The starting design was a 121-residue nanobody (VHH) modelled against a largely helical surface of an MmcQ-like protein from Geodermatophilaceae.

Target sequence: MDAAQAAALALALPGVTEADHHGRRSFRVGAGKVLATVPEDGVLNVMVGEDLARAVSAQPGIELLWWGQRLSGVRVQLAVVEPGQLEELLLDAWSHKAPAALRRQRGD

Starting nanobody: QVQLQESGGGLVQPGGSLRLSCAASGFTFSRVSMSWVRQAPGEGREWVSQIGADLGIPYYADSVEGRFTIARDNVKNTLYLLMDSLKSDDTAVYYCARRDLRAPNWALAYWGQGTQVTVSS

Computed backbone of the complex, before any changes:
Amino acid sequence: MDAAQAAALALALPGVTEADHHGRRSFRVGAGKVLATVPEDGVLNVMVGEDLARAVSAQPGIELLWWGQRLSGVRVQLAVVEPGQLEELLLDAWSHKAPAALRRQRGD
Amino acid sequence: QVQLQESGGGLVQPGGSLRLSCAASGFTFSRVSMSWVRQAPGEGREWVSQIGADLGIPYYADSVEGRFTIARDNVKNTLYLLMDSLKSDDTAVYYCARRDLRAPNWALAYWGQGTQVTVSS
Repeated sequence: MDAAQAAALALALPGVTEADHHGRRSFRVGAGKVLATVPEDGVLNVMVGEDLARAVSAQPGIELLWWGQRLSGVRVQLAVVEPGQLEELLLDAWSHKAPAALRRQRGD
Repeated sequence: QVQLQESGGGLVQPGGSLRLSCAASGFTFSRVSMSWVRQAPGEGREWVSQIGADLGIPYYADSVEGRFTIARDNVKNTLYLLMDSLKSDDTAVYYCARRDLRAPNWALAYWGQGTQVTVSS
């Protein structure tokens, strides 16, 4: 899949908007919590929970994303992963970043 | 425990229609993609259709596109397959299935028992 398709999946999540962050695309929810960023062409960083990040890190096109010693999520190769696979990763990231009120509206 | 229960199969004439249902429980239905897979007698399993979690983006195998419609009801936790213009080649057991994000290659890991669809004149 390409970057436009990935952006559409992120923007479809409740309360998600796109913003520029130092010349790079970012996707944010609520009071500006980042759930995904585009560090380079063909790649999406997705801020999934630590348990899921470790569980999926051995899959093709997915590797751990570190900020110093903190596991922040996964780095995803868009050419390798399926759209439904990325959507489920984005939903996990959203569930960790979205305000409780917005999560209740979704019915989760 | 993840549970998937299909219903709505039956005997139908060529050109006829059926609606399959799959009742889901034991997981957050709205967070996962759902799939239909079929198996004809003596054949391997054939992926039929998938619907995305939040946006509900549908995908179809070439063999059913334009004739089948996948839908989901996230309030009732139910997956549907609306089958129109049925042909004898559509005769199979139809399974509701779910991929597991944690499974290798995002594999189909959870299956129902299946419902028989028979297209015969």

All structures were computed, so every effect on binding was a prediction rather than a measurement. Residues were numbered sequentially along each chain, not by an antibody scheme.

In CDR1, Ser30 and Arg31 met target Arg106 and Asp108, while Val32 and Ser33 lay against target Glu88. The CDR2 backbone hydrogen-bonded to target Glu87. In CDR3, Leu101 and Arg102 covered target Leu52, and Trp106 rested on target Glu82, Gly84, Gln85 and Glu88. Each candidate was made from, and compared with, the best design so far, called the template.

## Candidate 1: Arg31Ile

Arg31Ile gave a far poorer predicted binder. Binder Arg31 had formed a salt bridge with target Asp108, despite the like charge of target Arg106 nearby. The candidate could not be placed reliably, suggesting that a purely nonpolar side chain suited this charged region badly. The template was kept.

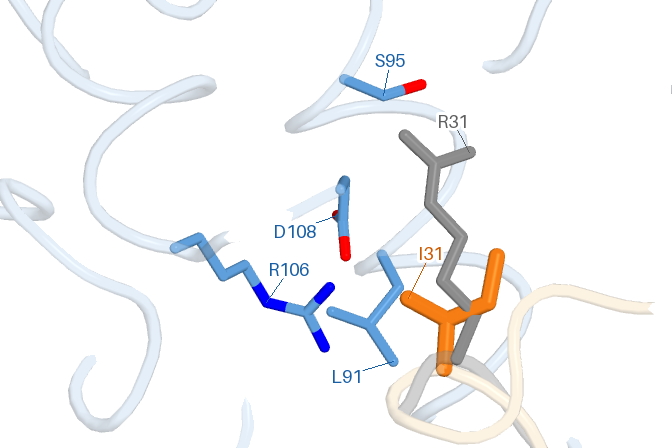
Arg31Ile overlaid on the template's pose, with the old side chain gray, the new one orange, and target Leu91, Ser95, Arg106 and Asp108 blue. Each close-up shows one of several predicted models, with close polar atoms joined by dashes; a bond that most other predictions lack is treated as absent in the text.

## Candidate 2: Arg31Asn and Asp54Tyr

Together, Arg31Asn and Asp54Tyr were expected to help. Both positions gave up salt bridges, but Asn31 hydrogen-bonded to target Arg106 and touched target Leu91. Tyr54 lay against target Leu9, Ala12, Leu13 and Glu87 and bonded to the backbone of Leu9, a residue that binder Leu55 now also reached. Added nonpolar contact may have outweighed the lost charge pairs, though neither substitution was tested alone. This became the template.

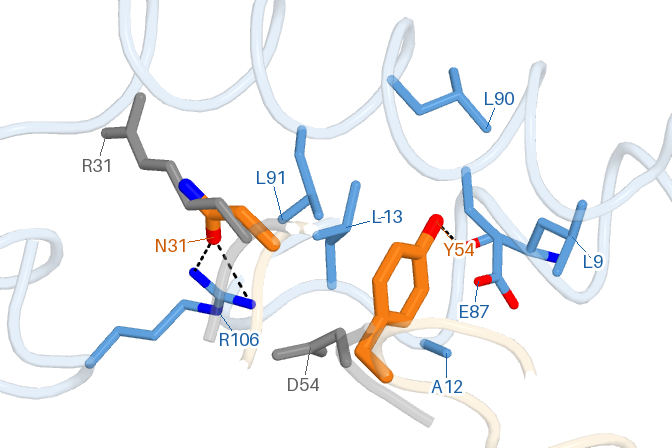
Arg31Asn and Asp54Tyr with target Leu9, Leu13, Leu91 and Arg106.

## Candidate 3: Gly52Tyr and Tyr54Met

Gly52Tyr with Tyr54Met produced a better predicted binder. Where glycine had only grazed target Glu87, the Tyr52 ring covered target Pro83, Gly84 and Glu87. The flexible Met54 fitted among target Leu9, Leu13 and Leu91, also touching target Glu87 and bonding to it through its backbone. Binder Ser30 gained a hydrogen bond to target Arg106. Fuller coverage plausibly explained the gain, and both substitutions were carried forward.

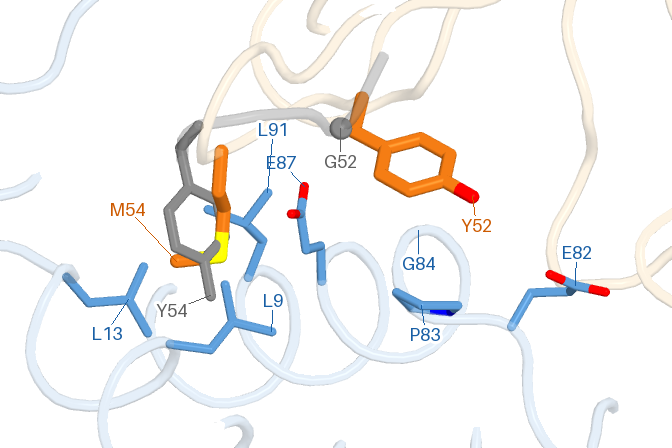
Gly52Tyr and Tyr54Met with target Leu9, Leu13, Pro83, Glu87 and Leu91.

## Candidate 4: Ser30Thr

Ser30Thr left predicted binding essentially unchanged. Threonine retained a hydroxyl and reproduced serine's backbone and side-chain hydrogen bonds to target Arg106. The substitution was not adopted.

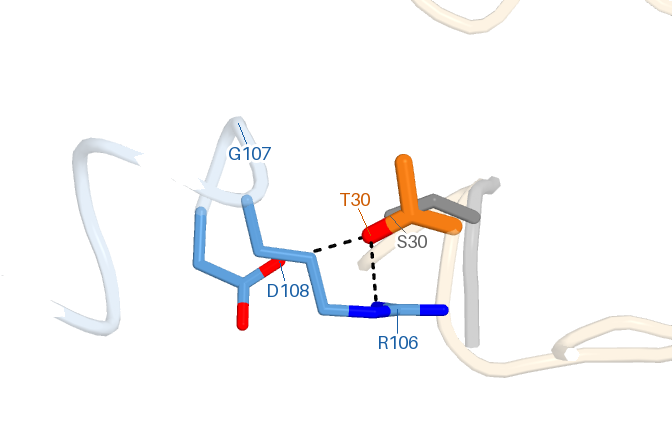
Ser30Thr beside target Arg106, Gly107 and Asp108.

## Candidate 5: Val32Ser and Ser33Met

Val32Ser and Ser33Met were expected to hurt greatly. Ser32 scarcely reached target Glu88, against which valine had packed, and Met33 kept the backbone bond to it but lost serine's side-chain bond. Binder Trp106 also lost its hold on that glutamate, suggesting that these contacts depended on one another. The pair was discarded.

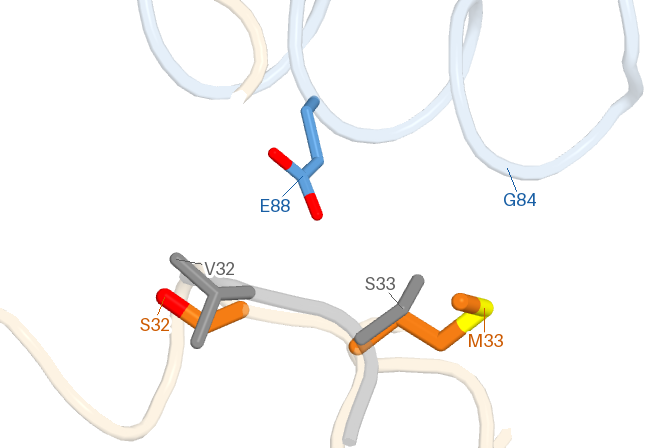
Val32Ser and Ser33Met near target Gly84 and Glu88.

## Candidate 6: Tyr52Leu and Met54Leu

With Tyr52Leu and Met54Leu, the nanobody was a poorer predicted binder. Binder Leu52 touched target Pro83 but no longer Gly84 or Glu87, and binder Leu54 lost target Leu9. Elsewhere, binder Leu55 gained target Ala12, while binder Val32 lost target Glu88. The shorter, branched leucines probably filled the site less well, and the template stood.

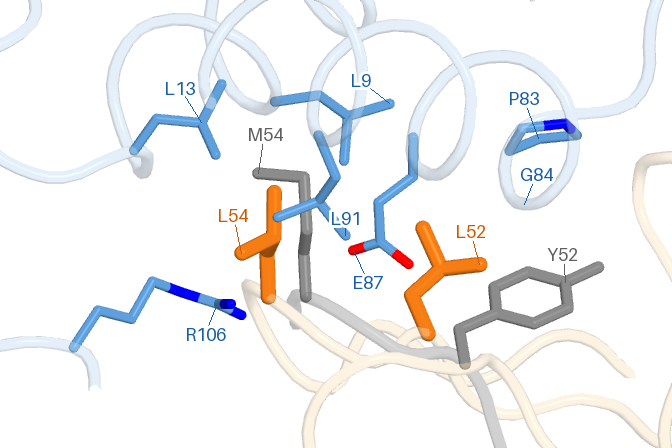
Tyr52Leu and Met54Leu with target Leu9, Pro83, Gly84 and Glu87.

## Candidate 7: Ser30Asp and Trp106His

Combining Ser30Asp with Trp106His yielded a much poorer predicted binder, which was set aside. Ser30 had bonded to target Arg106, and binder Trp106 had spanned target Glu82, Gly84, Gln85 and Glu88. Histidine's smaller ring may have been unable to cover that surface, but no dependable pose emerged, and either substitution could have been responsible.

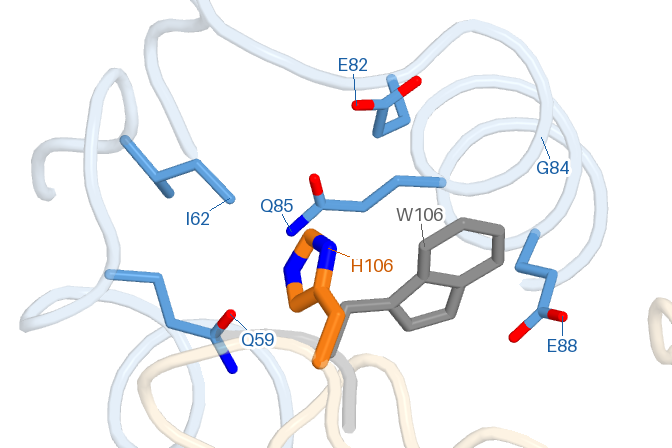
Trp106His overlaid on the template's pose, with target Glu82, Gly84, Gln85 and Glu88.

## Candidate 8: Leu101Val and Asn105Gln

Leu101Val and Asn105Gln were expected to hurt severely and were not kept. Leu101 had nestled among target Leu52, Glu88 and Leu89, whereas Asn105 only brushed target Gln59 and Pro60. Valine may have been too short for that contact, although the candidate's placement was uncertain and Gln105 could have contributed.

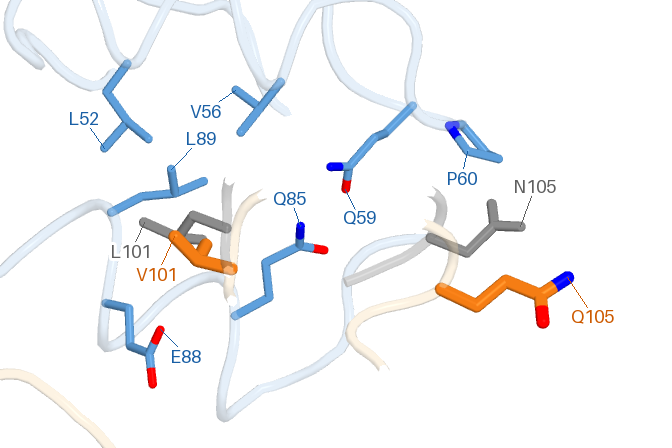
Leu101Val and Asn105Gln with target Leu52, Gln59, Pro60 and Leu89.

## Candidate 9: Ser30Thr and Arg102Pro

Ser30Thr plus Arg102Pro made a far poorer predicted binder, with no reliable pose. Because Ser30Thr alone had been neutral on this template, proline was the likely cause. It removed the long side chain lying on target Leu52 and Ala55 and may have distorted the CDR3 backbone. The template was retained.

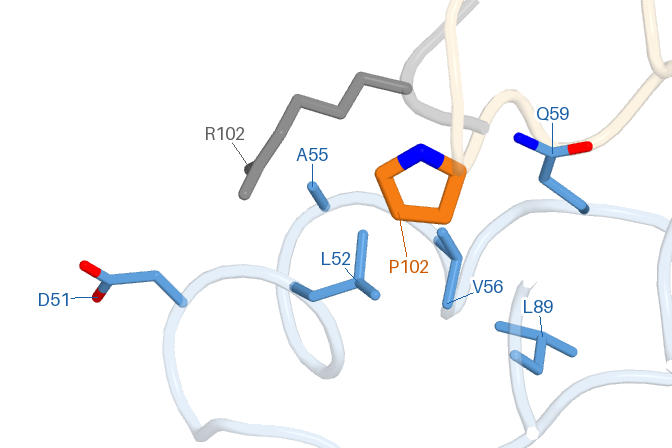
Arg102Pro overlaid on the template's pose, with target Asp51, Leu52 and Ala55.

## Candidate 10: Asn105Tyr

On its own, Asn105Tyr was expected to hurt greatly and was rejected. Asn105 had made only marginal contact with target Gln59 and Pro60, and the candidate had no trustworthy placement, so the contacts did not explain the result. The bulky ring may have crowded the target or reshaped CDR3.

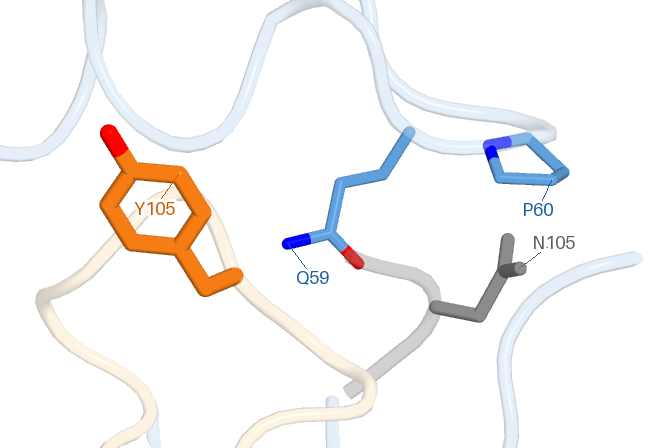
Asn105Tyr overlaid on the template's pose, beside target Gln59 and Pro60.

## Candidate 11: Ser30Ile and Arg102Gln

The candidate carrying Ser30Ile and Arg102Gln was a much poorer predicted binder. Isoleucine lacked the hydroxyl that had bonded to target Arg106, and glutamine offered a shorter, uncharged chain where arginine had covered target Leu52 and Ala55. Either loss might have mattered, as no convincing complex was obtained. Neither substitution was kept.

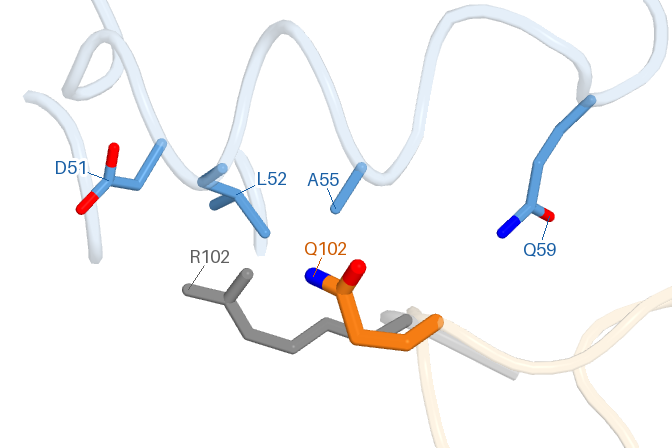
Arg102Gln overlaid on the template's pose, with target Asp51, Leu52 and Ala55.

## Candidate 12: Asn31Arg and Val32Tyr

Asn31Arg and Val32Tyr were jointly expected to help. The restored Arg31 formed a salt bridge with target Asp108 and a hydrogen bond with target Ser95, while Tyr32 made less contact with target Glu88 than valine had. Binder Thr28 now touched target Asp108, and binder Ser30 and Ala53 made new hydrogen bonds to target Arg106. Closer engagement of the target's C-terminal end probably underlay the gain, and the pair entered the template.

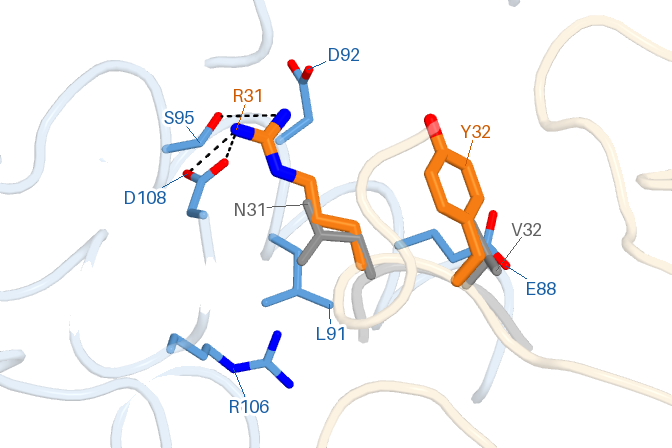
Asn31Arg and Val32Tyr with target Glu88, Ser95, Arg106 and Asp108.

## Candidate 13: Met54Gln

Met54Gln resulted in a far poorer predicted binder and was dropped. The nanobody shifted, with Gln54 leaving target Leu9, Leu13 and Leu91 and its backbone bonding to target Glu88 instead of Glu87. Binder Arg31 lost both its partners, and binder Ser30 lost its bond to the backbone of target Arg106. Since glutamine resembles methionine in size, its polar amide was the likely mismatch with the leucines.

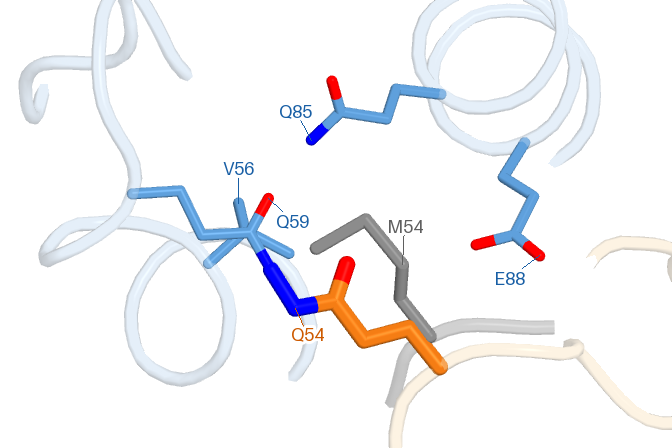
Met54Gln with the template overlaid on the new pose, near target Val56, Gln59, Gln85 and Glu88.

## Candidate 14: Ser30Thr

Ser30Thr, applied to the current template, gave a better predicted binder and was carried forward. Thr30 kept its backbone hydrogen bond to target Arg106 but lacked serine's bond to that residue's backbone, so the contacts did not account for the gain. The contrast with candidate 4 suggested a dependence on the neighbouring binder residues, now Arg31 and Tyr32.

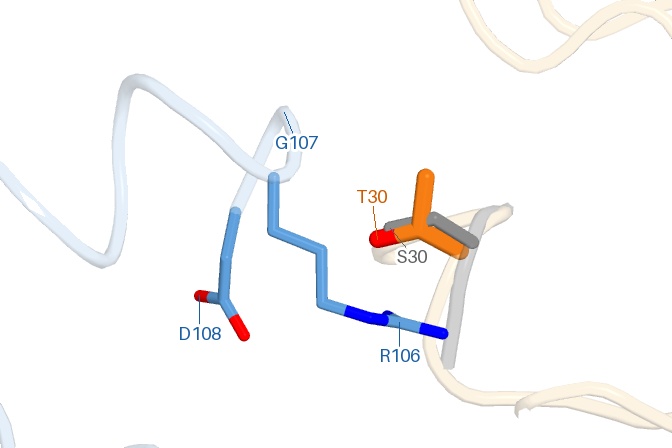
Ser30Thr with target Arg106, Gly107 and Asp108.

## Candidate 15: Ser33Arg and Arg102Lys

Ser33Arg with Arg102Lys was expected to hurt badly, leaving the template unchanged. Ser33 had sat close enough to bond to target Glu88 through its backbone, perhaps leaving no room for arginine despite its complementary charge. Lysine might also have fitted target Leu52 and Ala55 less well. The pose was too uncertain to decide.

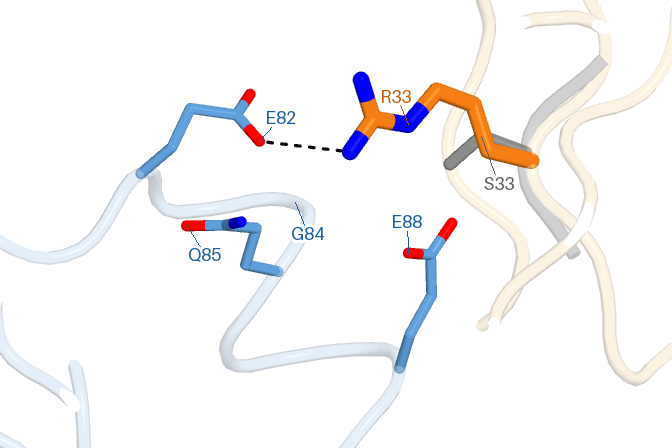
Ser33Arg near target Glu82, Gly84, Gln85 and Glu88.

## Candidate 16: Thr30Asp and Trp106Ser

Thr30Asp and Trp106Ser led to a much poorer predicted binder that could not be positioned confidently. Serine removed the ring that had covered target Glu82, Gly84, Gln85 and Glu88, and aspartate may have been repelled by target Asp108. As in candidate 7, the two effects were inseparable, and both substitutions were discarded.

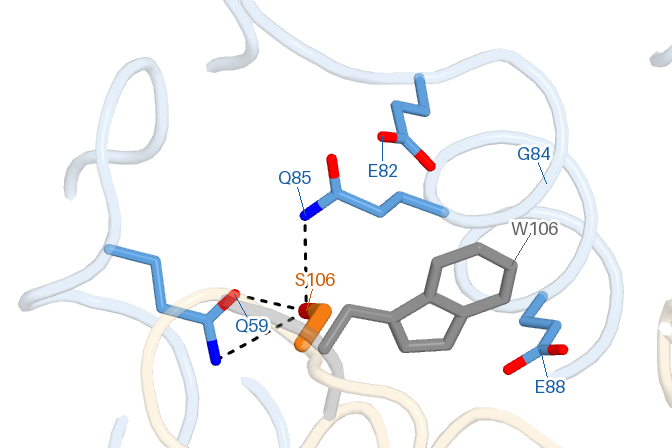
Trp106Ser with target Glu82, Gly84, Gln85 and Glu88.

## Candidate 17: Arg31Leu and Ala53Asp

The pairing of Arg31Leu and Ala53Asp was expected to hurt greatly and was not adopted. Leucine could not replace arginine's bonds to target Ser95 and Asp108. Ala53 had bonded through its backbone to target Glu87 and Arg106, so aspartate there risked repulsion from the glutamate. Without a reliable pose, both explanations remained tentative.

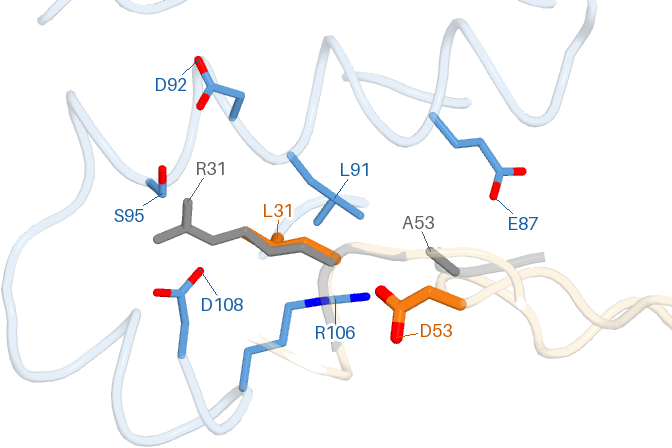
Arg31Leu and Ala53Asp overlaid on the template's pose, with target Glu87, Ser95, Arg106 and Asp108.

## Final design and target preferences

Candidate 14 was the best overall and a far better predicted binder than the start, with a confidently modelled interface. It differed from the start by Ser30Thr, Val32Tyr, Gly52Tyr and Asp54Met.

Final nanobody: QVQLQESGGGLVQPGGSLRLSCAASGFTFTRYSMSWVRQAPGEGREWVSQIYAMLGIPYYADSVEGRFTIARDNVKNTLYLLMDSLKSDDTAVYYCARRDLRAPNWALAYWGQGTQVTVSS

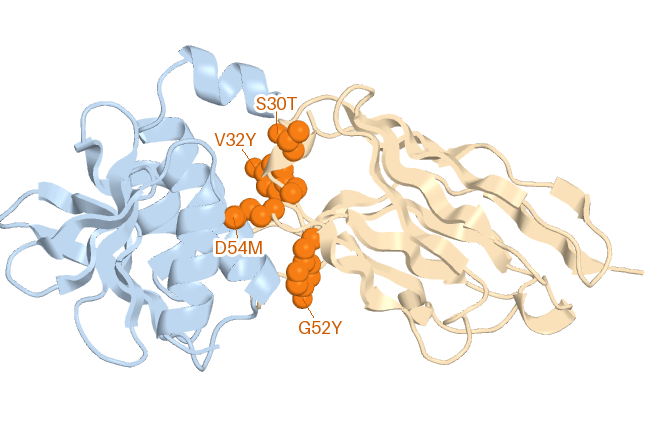
The final complex, with the target pale blue, the binder pale orange and side chains that differ from the start as orange spheres.

The predictions favored polar CDR1 residues facing the target's C-terminal end: threonine at binder position 30 beside target Arg106, and arginine at 31 reaching target Ser95 and Asp108. In CDR2 they favored an aromatic ring at 52 over target Pro83 and Gly84, and a flexible nonpolar chain at 54 among target Leu9, Leu13 and Leu91. Small binder residues at 33 and 53 accompanied backbone bonds to target Glu88 and Glu87. In CDR3, Leu101 and Arg102 covered the patch around target Leu52, while the large ring of binder Trp106 engaged target Glu88 and its neighbours.

The changes most clearly disfavored in the binder were isoleucine at 31, glutamine at 54, tyrosine at 105 and proline at 102. Evidence from pairs alone also argued against shrinking positions 52, 101 or 106, enlarging 33, otherwise replacing Arg102, or placing aspartate at 30 or 53.